# A nanobody against an Asgard DUF4129 domain-containing protein

Target sequence: MARREKKKKKKKKTGKVRFEGINMSFIKGKLESLQQGKRFQEAIIYAYYNYLQLVQNRYKVPRRPGQTAREYAMAMVKQVKIPPTMLYPFTTLFEEARFGNQQTDINKLNEAIQLFVNLHDRIMGGPKQVGTEGAPTA

Starting nanobody, numbered sequentially along the chain: QVQLQESGGGLVQAGGSLRLSCAASGTTIRNLVAGWYRQAPGKEREFVATIGSSGVTGYADSVKGRFTISRDNAKNTVYLQMNSLKPEDTAVYYCAVQDLRGRYREYWGQGTQVTVSS

Co-folded model of the target and the binder:
Amino acid sequence: MARREKKKKKKKKTGKVRFEGINMSFIKGKLESLQQGKRFQEAIIYAYYNYLQLVQNRYKVPRRPGQTAREYAMAMVKQVKIPPTMLYPFTTLFEEARFGNQQTDINKLNEAIQLFVNLHDRIMGGPKQVGTEGAPTA
Amino acid sequence: QVQLQESGGGLVQAGGSLRLSCAASGTTIRNLVAGWYRQAPGKEREFVATIGSSGVTGYADSVKGRFTISRDNAKNTVYLQMNSLKPEDTAVYYCAVQDLRGRYREYWGQGTQVTVSS
């Protein structure tokens, strides 16, 4: 009785909610709000920081001070096999939004959202790195 | 039925250039992420380059500055321009595309051999 109640409190206190993922419904609502306001750079940055929260909590490999987003992405591809075909374009979109002089448009935001959702699903579900569901691969 | 056909491989001297093409049929690549991978004998397949539907690119460190990925949606084709080729670039090069809309799907080509001689 008391032990089960303590386990519940411990789980809440230890951030089990964090490992069980991030609040995608809330995040998508915020992304939609930013998109409607044409705040595309902010939306991409917001999606990226939520990805960082998810991946750091899932794998317990924090991004270090001085480590660039590119360097952290390379580490995640190597260490935990996050697909580079999703992560590198997503990281590039973040770098352009955060540090670039380039104007961000709706097409870039839409791609960033697709990449973020797929990265989230990969991290939570863990599909194979060569996920080939009837695909014509030799 | 989705098919990817790579072409443009061959034998080239170190320092030379090649352009690989990946023609897609059975799907439209406009909304897909596309990429190139390579595999040398006895090694794991490794990532080379990727290009998103918005045109955003990503590269492996070993090829950055020498290789350029591009896409031509009207021709339904992805390209890899390879410059300043080195013997270490010798591998079978594979094209792949990923559909991130709805259920995740990916498709792979059969590969094209690139051989870089010293």

All structures and binding effects here are computed, not measured.

## The CDR2 turn

Round 1. How does G52A+S53G change predicted affinity for the target?

Result: It probably leaves it unchanged, so the starting design remains the baseline. Binder A52 gains packing on target P89, while G53 keeps only the backbone hydrogen bond to target E111, losing serine's side-chain bond. Gain and loss may cancel.

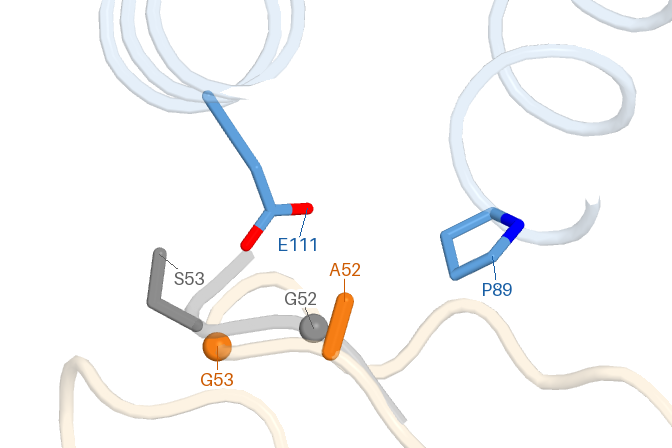
G52A+S53G near target P89 and E111, with old side chains gray, new ones orange and target residues blue. These views use one predicted model apiece and draw its polar contacts as dashes; the discussion ignores those that don't recur across predictions.

Round 2. What's the likely effect of S54N+G55Y+R101T+R103F?

Result: A large predicted loss in binding, and the baseline stays. The variant has no reliable pose. Of the replaced residues, only S54 had substantial contacts, packing on target K108 and hydrogen-bonding to E111, which makes it a suspect.

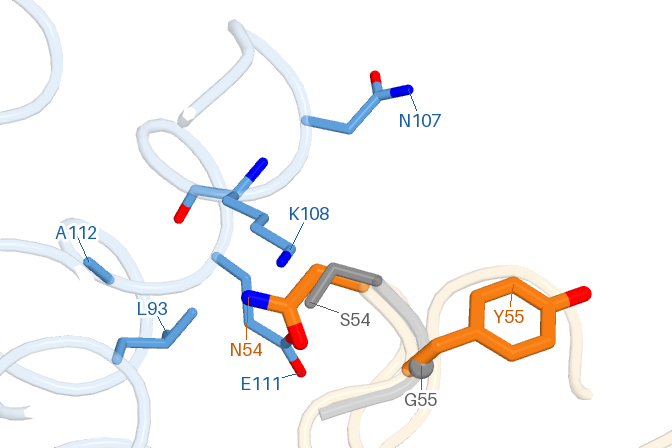
S54N+G55Y laid onto the baseline pose near target N107, K108 and E111.

## CDR3 and the target's tail

Round 3. Is the G55R+Y104F variant predicted to be a poorer binder than the baseline?

Result: No, an equivalent one, and it is not adopted. Binder R55 only grazes target E111, as glycine did. F104 still packs on target M86 and adds a backbone bond to G131, so tyrosine's hydroxyl seems dispensable.

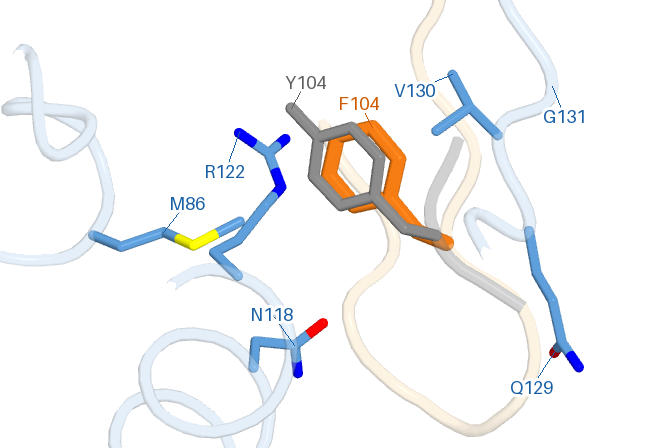
Y104F near target M86 and G131.

Round 4. Claim: the R103N+Y107F variant is a better binder than the baseline. Agree or disagree?

Result: Disagree; it is predicted to be about equal, and the baseline stays. Binder position 103 has no lasting contact either way. F107 gains packing on target E133, but this loop may be too mobile to reward it.

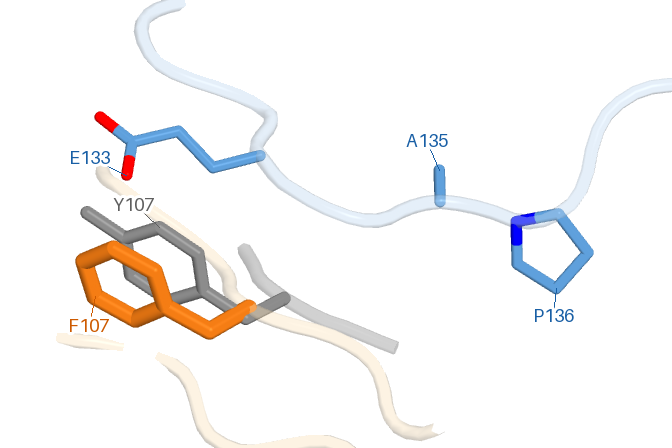
Y107F near target E133, A135 and P136.

## CDR2 and CDR3 along the target's helices

Round 5. Does G52T+G58V sacrifice binding strength?

Result: No, predicted strength improves, and this becomes the baseline. Both glycines had only brushed the target. Now T52 packs on target P89 and hydrogen-bonds to E111, while V58 packs on target Y88 and P89. Filling these gaps seems to outweigh losses elsewhere, including binder T57's backbone bond to target T92, though neither mutation is tested alone.

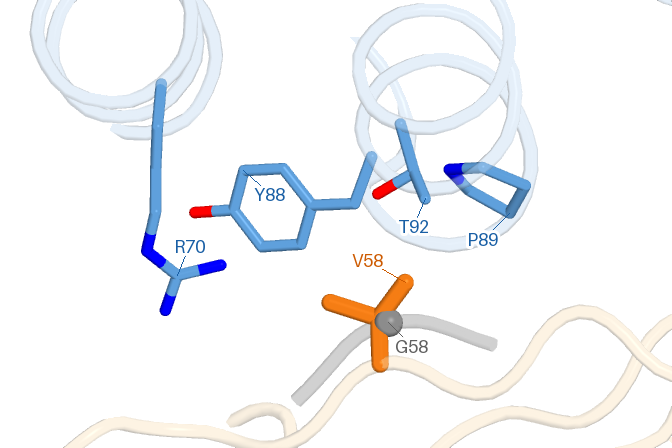
G58V near target Y88, P89 and T92.

Round 6. How does T52G+Q98R change affinity?

Result: It probably lowers it sharply, leaving no dependable pose, and is dropped. It removes T52's new contacts and replaces Q98, which packed on and hydrogen-bonded to target T85. The starting design docks with G52, so the long, charged R98 is the likelier cause.

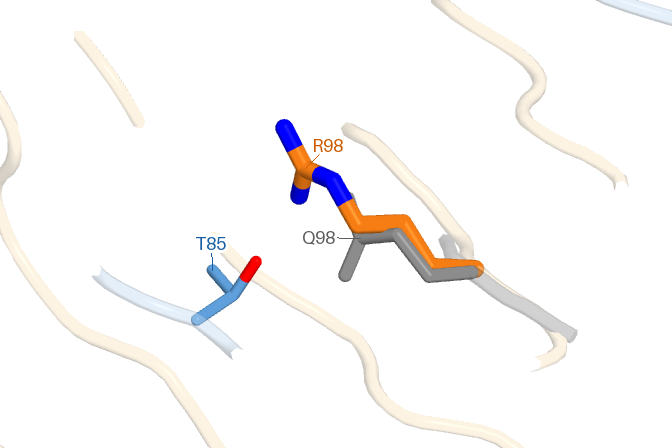
Q98R laid onto the baseline pose near target T85.

Round 7. What's the likely effect of T52S+L100G+Y104L+R105K?

Result: Likely a large loss in binding, so the baseline holds. Binder G100 gives up leucine's packing on target L115 and N118 and the backbone bond to N118. L104 moves from target M86 to N118. S52 keeps its bond to target E111 and K105 gains a salt bridge with target E133, but these apparently cannot offset the lost nonpolar packing.

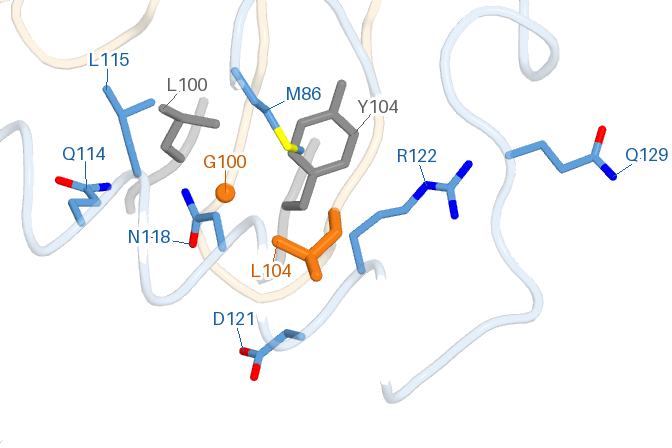
L100G+Y104L near target M86, L115 and N118.

Round 8. Is the S53A+S54T+L100I+Y104F variant a poorer binder than the baseline?

Result: No, it is predicted to bind better and becomes the baseline. Binder T54 keeps serine's hydrogen bonds to target E111 and adds packing on N107, K108 and E111. A53 keeps only the backbone bond. I100 packs on target Q114 and L115, still bonding to N118, and F104 stays on target M86. Threonine's extra methyl plausibly helps, but the credit belongs to the group.

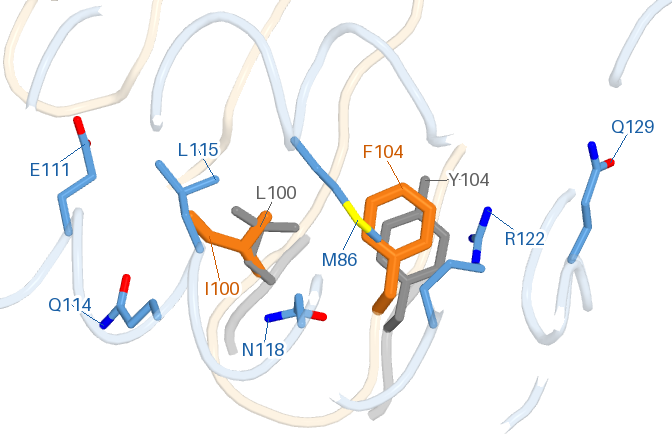
L100I+Y104F near target M86, Q114, L115 and N118.

Round 9. Claim: A53I+V56A+I100P+R103D improves on the baseline. Agree or disagree?

Result: Disagree; it is predicted to bind far worse, with no credible pose, and is dropped. Binder V56 had covered target P89, T92, L93 and K108, a wide span for alanine. Proline at 100 also lacks the backbone NH that may supply the bond to target N118. The individual effects cannot be separated.

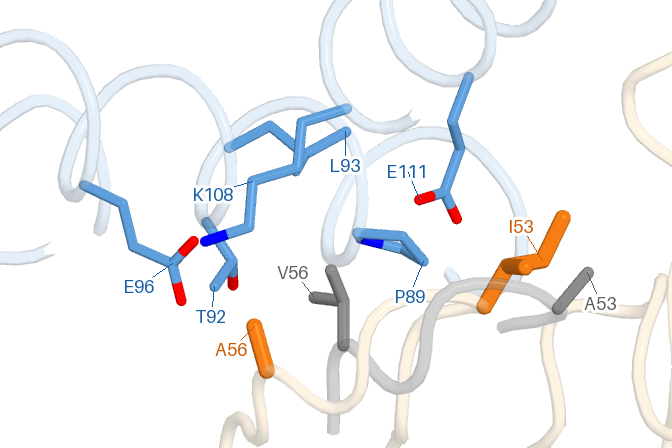
A53I+V56A near target P89, T92, L93 and E111.

## CDR2 and its neighbors

Round 10. Does V56A+Y59T sacrifice binding strength?

Result: Yes, predicted strength falls steeply, and the baseline stays. Binder A56 loses all of valine's packing and merely grazes target E96. T59 loses the backbone bond to target R70, and several contacts with the target's tail disappear. Uncovering the patch around target P89 and L93 is a plausible cost.

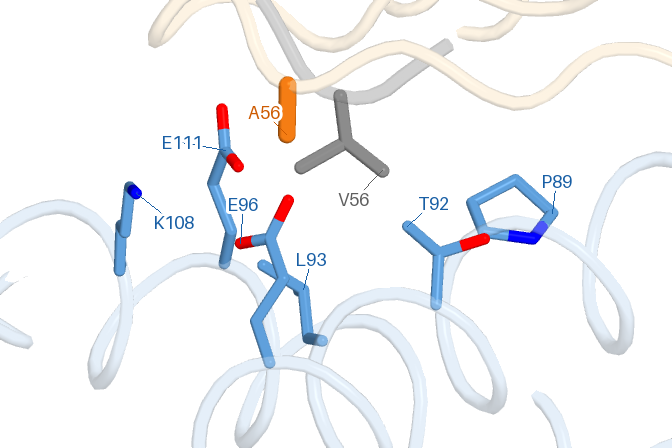
V56A near target P89, T92, L93 and E96.

Round 11. How does T54N+F104I change affinity?

Result: It probably lowers it greatly, so neither mutation is kept. Binder N54 retains the bonds to target E111 and adds one to N107's backbone, but both it and V56 lose target K108. I104 still reaches target M86 and adds N118. These modest changes do not readily explain so large a drop.

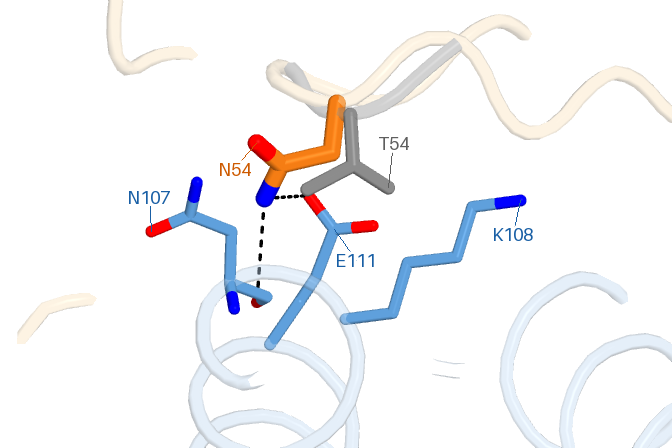
T54N near target N107, K108 and E111.

Round 12. What's the likely effect of V33I+G55L?

Result: Likely no real change in binding, and the baseline stays. Binder I33, in CDR1, only skims target T85 and L115, and L55 finds no stable partner. The added bulk seems to fall outside the main interface.

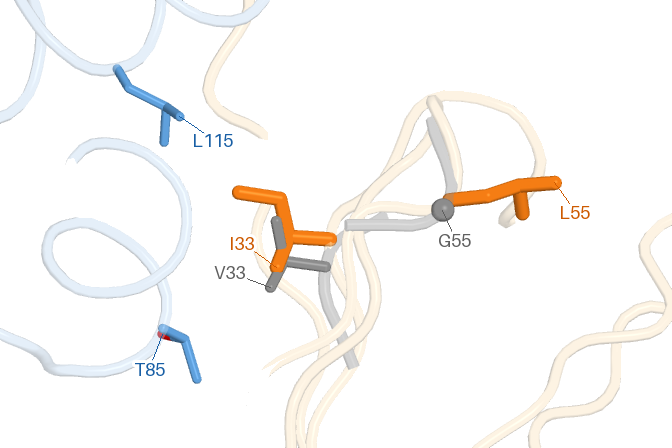
V33I+G55L with target T85 and L115.

## The flanks of CDR2 and CDR3

Round 13. Is the T50Q+E106Q variant a poorer binder than the baseline?

Result: Yes, far poorer by prediction, with no reliable pose, and it is discarded. Binder E106 bonded to target G131 and E133 through its backbone, which glutamine could also do. T50 packed on target P89, where a longer polar side chain may not fit.

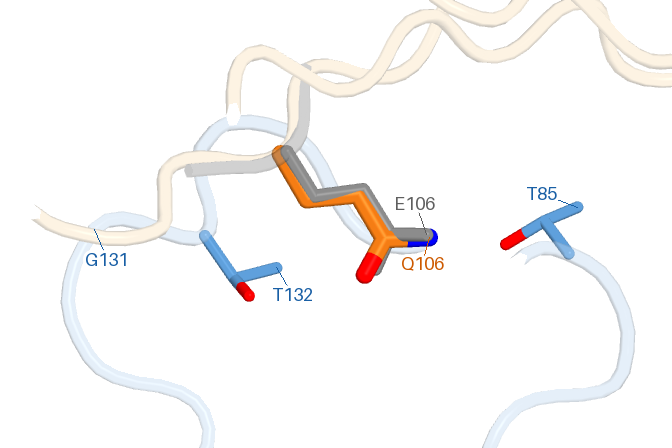
E106Q laid onto the baseline pose near target T85, G131 and T132.

Round 14. Claim: V58I+Y59R+R101K+Y107E binds better than the baseline. Agree or disagree?

Result: Disagree; it is expected to bind much worse and is not kept. Binder I58 packs on target Y88 and P89, R59 keeps the backbone bond to target R70, and K101 gains packing on target Q114. However, V56 loses target P89, E106 its bond to target G131, and E107 tyrosine's contact with target E133. Repulsion between E107 and E133 may contribute.

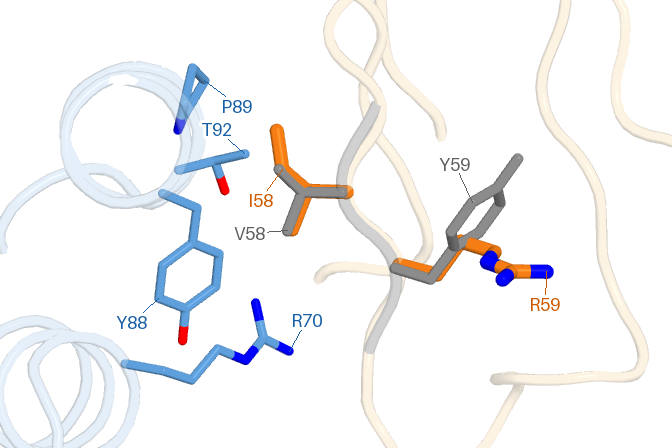
V58I+Y59R near target R70, Y88 and P89.

Round 15. Does T50D+V58G sacrifice binding strength?

Result: Yes, heavily in the prediction, and the baseline stands. No trustworthy pose emerges. Glycine removes the side chain that packed on target Y88, but the starting design docks with G58. That points toward D50, which would put a charge against nonpolar target P89.

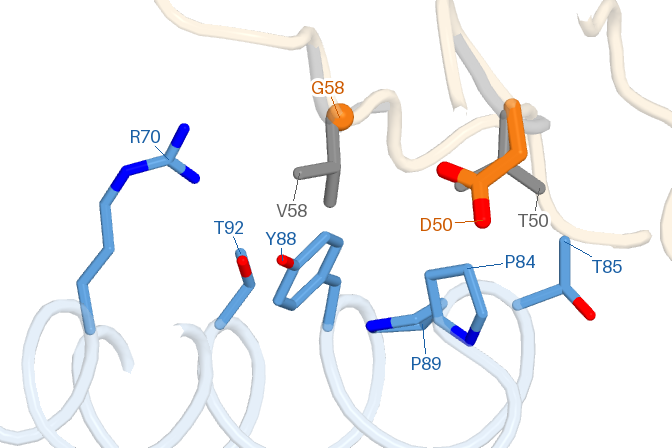
T50D+V58G laid onto the baseline pose near target T85, Y88 and P89.

Round 16. How does V56G+F104R change affinity?

Result: It probably lowers it severely, and the variant is dropped. Binder G56 loses all of valine's contacts. R104 still packs on target M86 but brings a positive charge near target R122. Lost packing and repulsion could both matter.

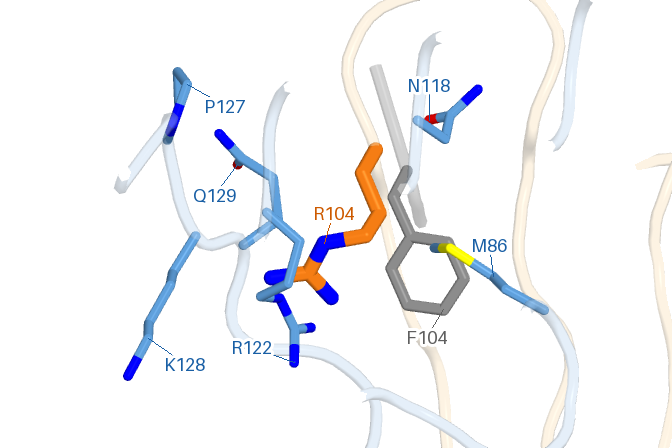
F104R near target M86 and R122.

Round 17. What's the likely effect of V58W+R105Q?

Result: Likely no real change in binding, so the baseline remains. Binder W58 extends from target Y88 to R70 and T91, while Q105, like arginine, only brushes target V130 and G131. Binder K64 now sits near the like-charged target R70, perhaps offsetting the broader packing.

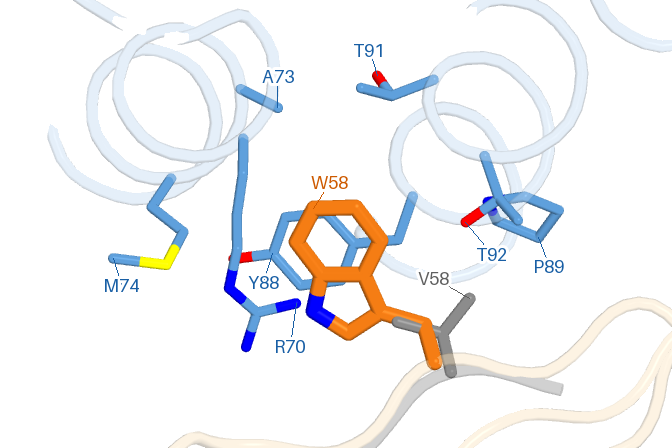
V58W near target R70, Y88 and T91.

## The whole interface

The best design comes from round 8. It carries G52T+S53A+S54T+G58V+L100I+Y104F, has a confidently modelled interface and is predicted to bind better than the starting nanobody.

Its sequence: QVQLQESGGGLVQAGGSLRLSCAASGTTIRNLVAGWYRQAPGKEREFVATITATGVTVYADSVKGRFTISRDNAKNTVYLQMNSLKPEDTAVYYCAVQDIRGRFREYWGQGTQVTVSS

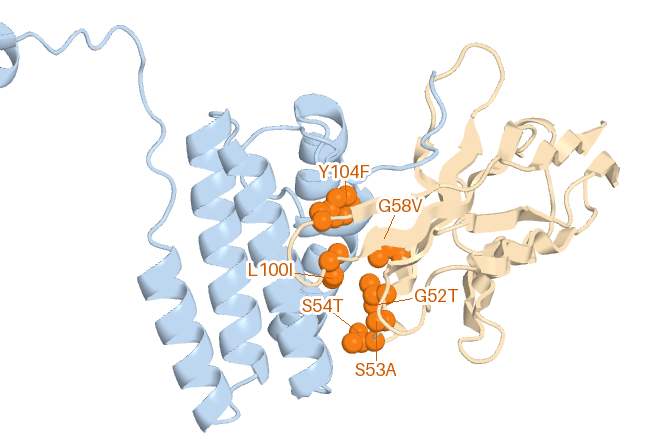
The final complex, with the target pale blue, the binder pale orange and side chains that differ from the start as orange spheres.

What does this target want from a binder? The predictions favor compact, uncharged side chains around target Y88, P89 and L93: binder T50, V56 and V58, with room for tryptophan at 58. At target E111, they favor threonines at 52 and 54, which combine hydrogen bonding with packing, and a small residue at 53 that bonds through its backbone.

In CDR3, they favor Q98 against target T85, a branched nonpolar residue at 100 against target L115, and an aromatic at 104 against target M86. Framework Y37 and F47 pack around target P84, while binder E106 and W108 make backbone bonds to the target's tail. Extra bulk at 33 or 55 brings no predicted gain.

The predictions argue against shrinking 56, replacing T50 with glutamine or aspartate, and using asparagine at 54, arginine at 98, glycine or proline at 100, or a nonaromatic residue at 104. Each appears only in much poorer variants, though always alongside other mutations.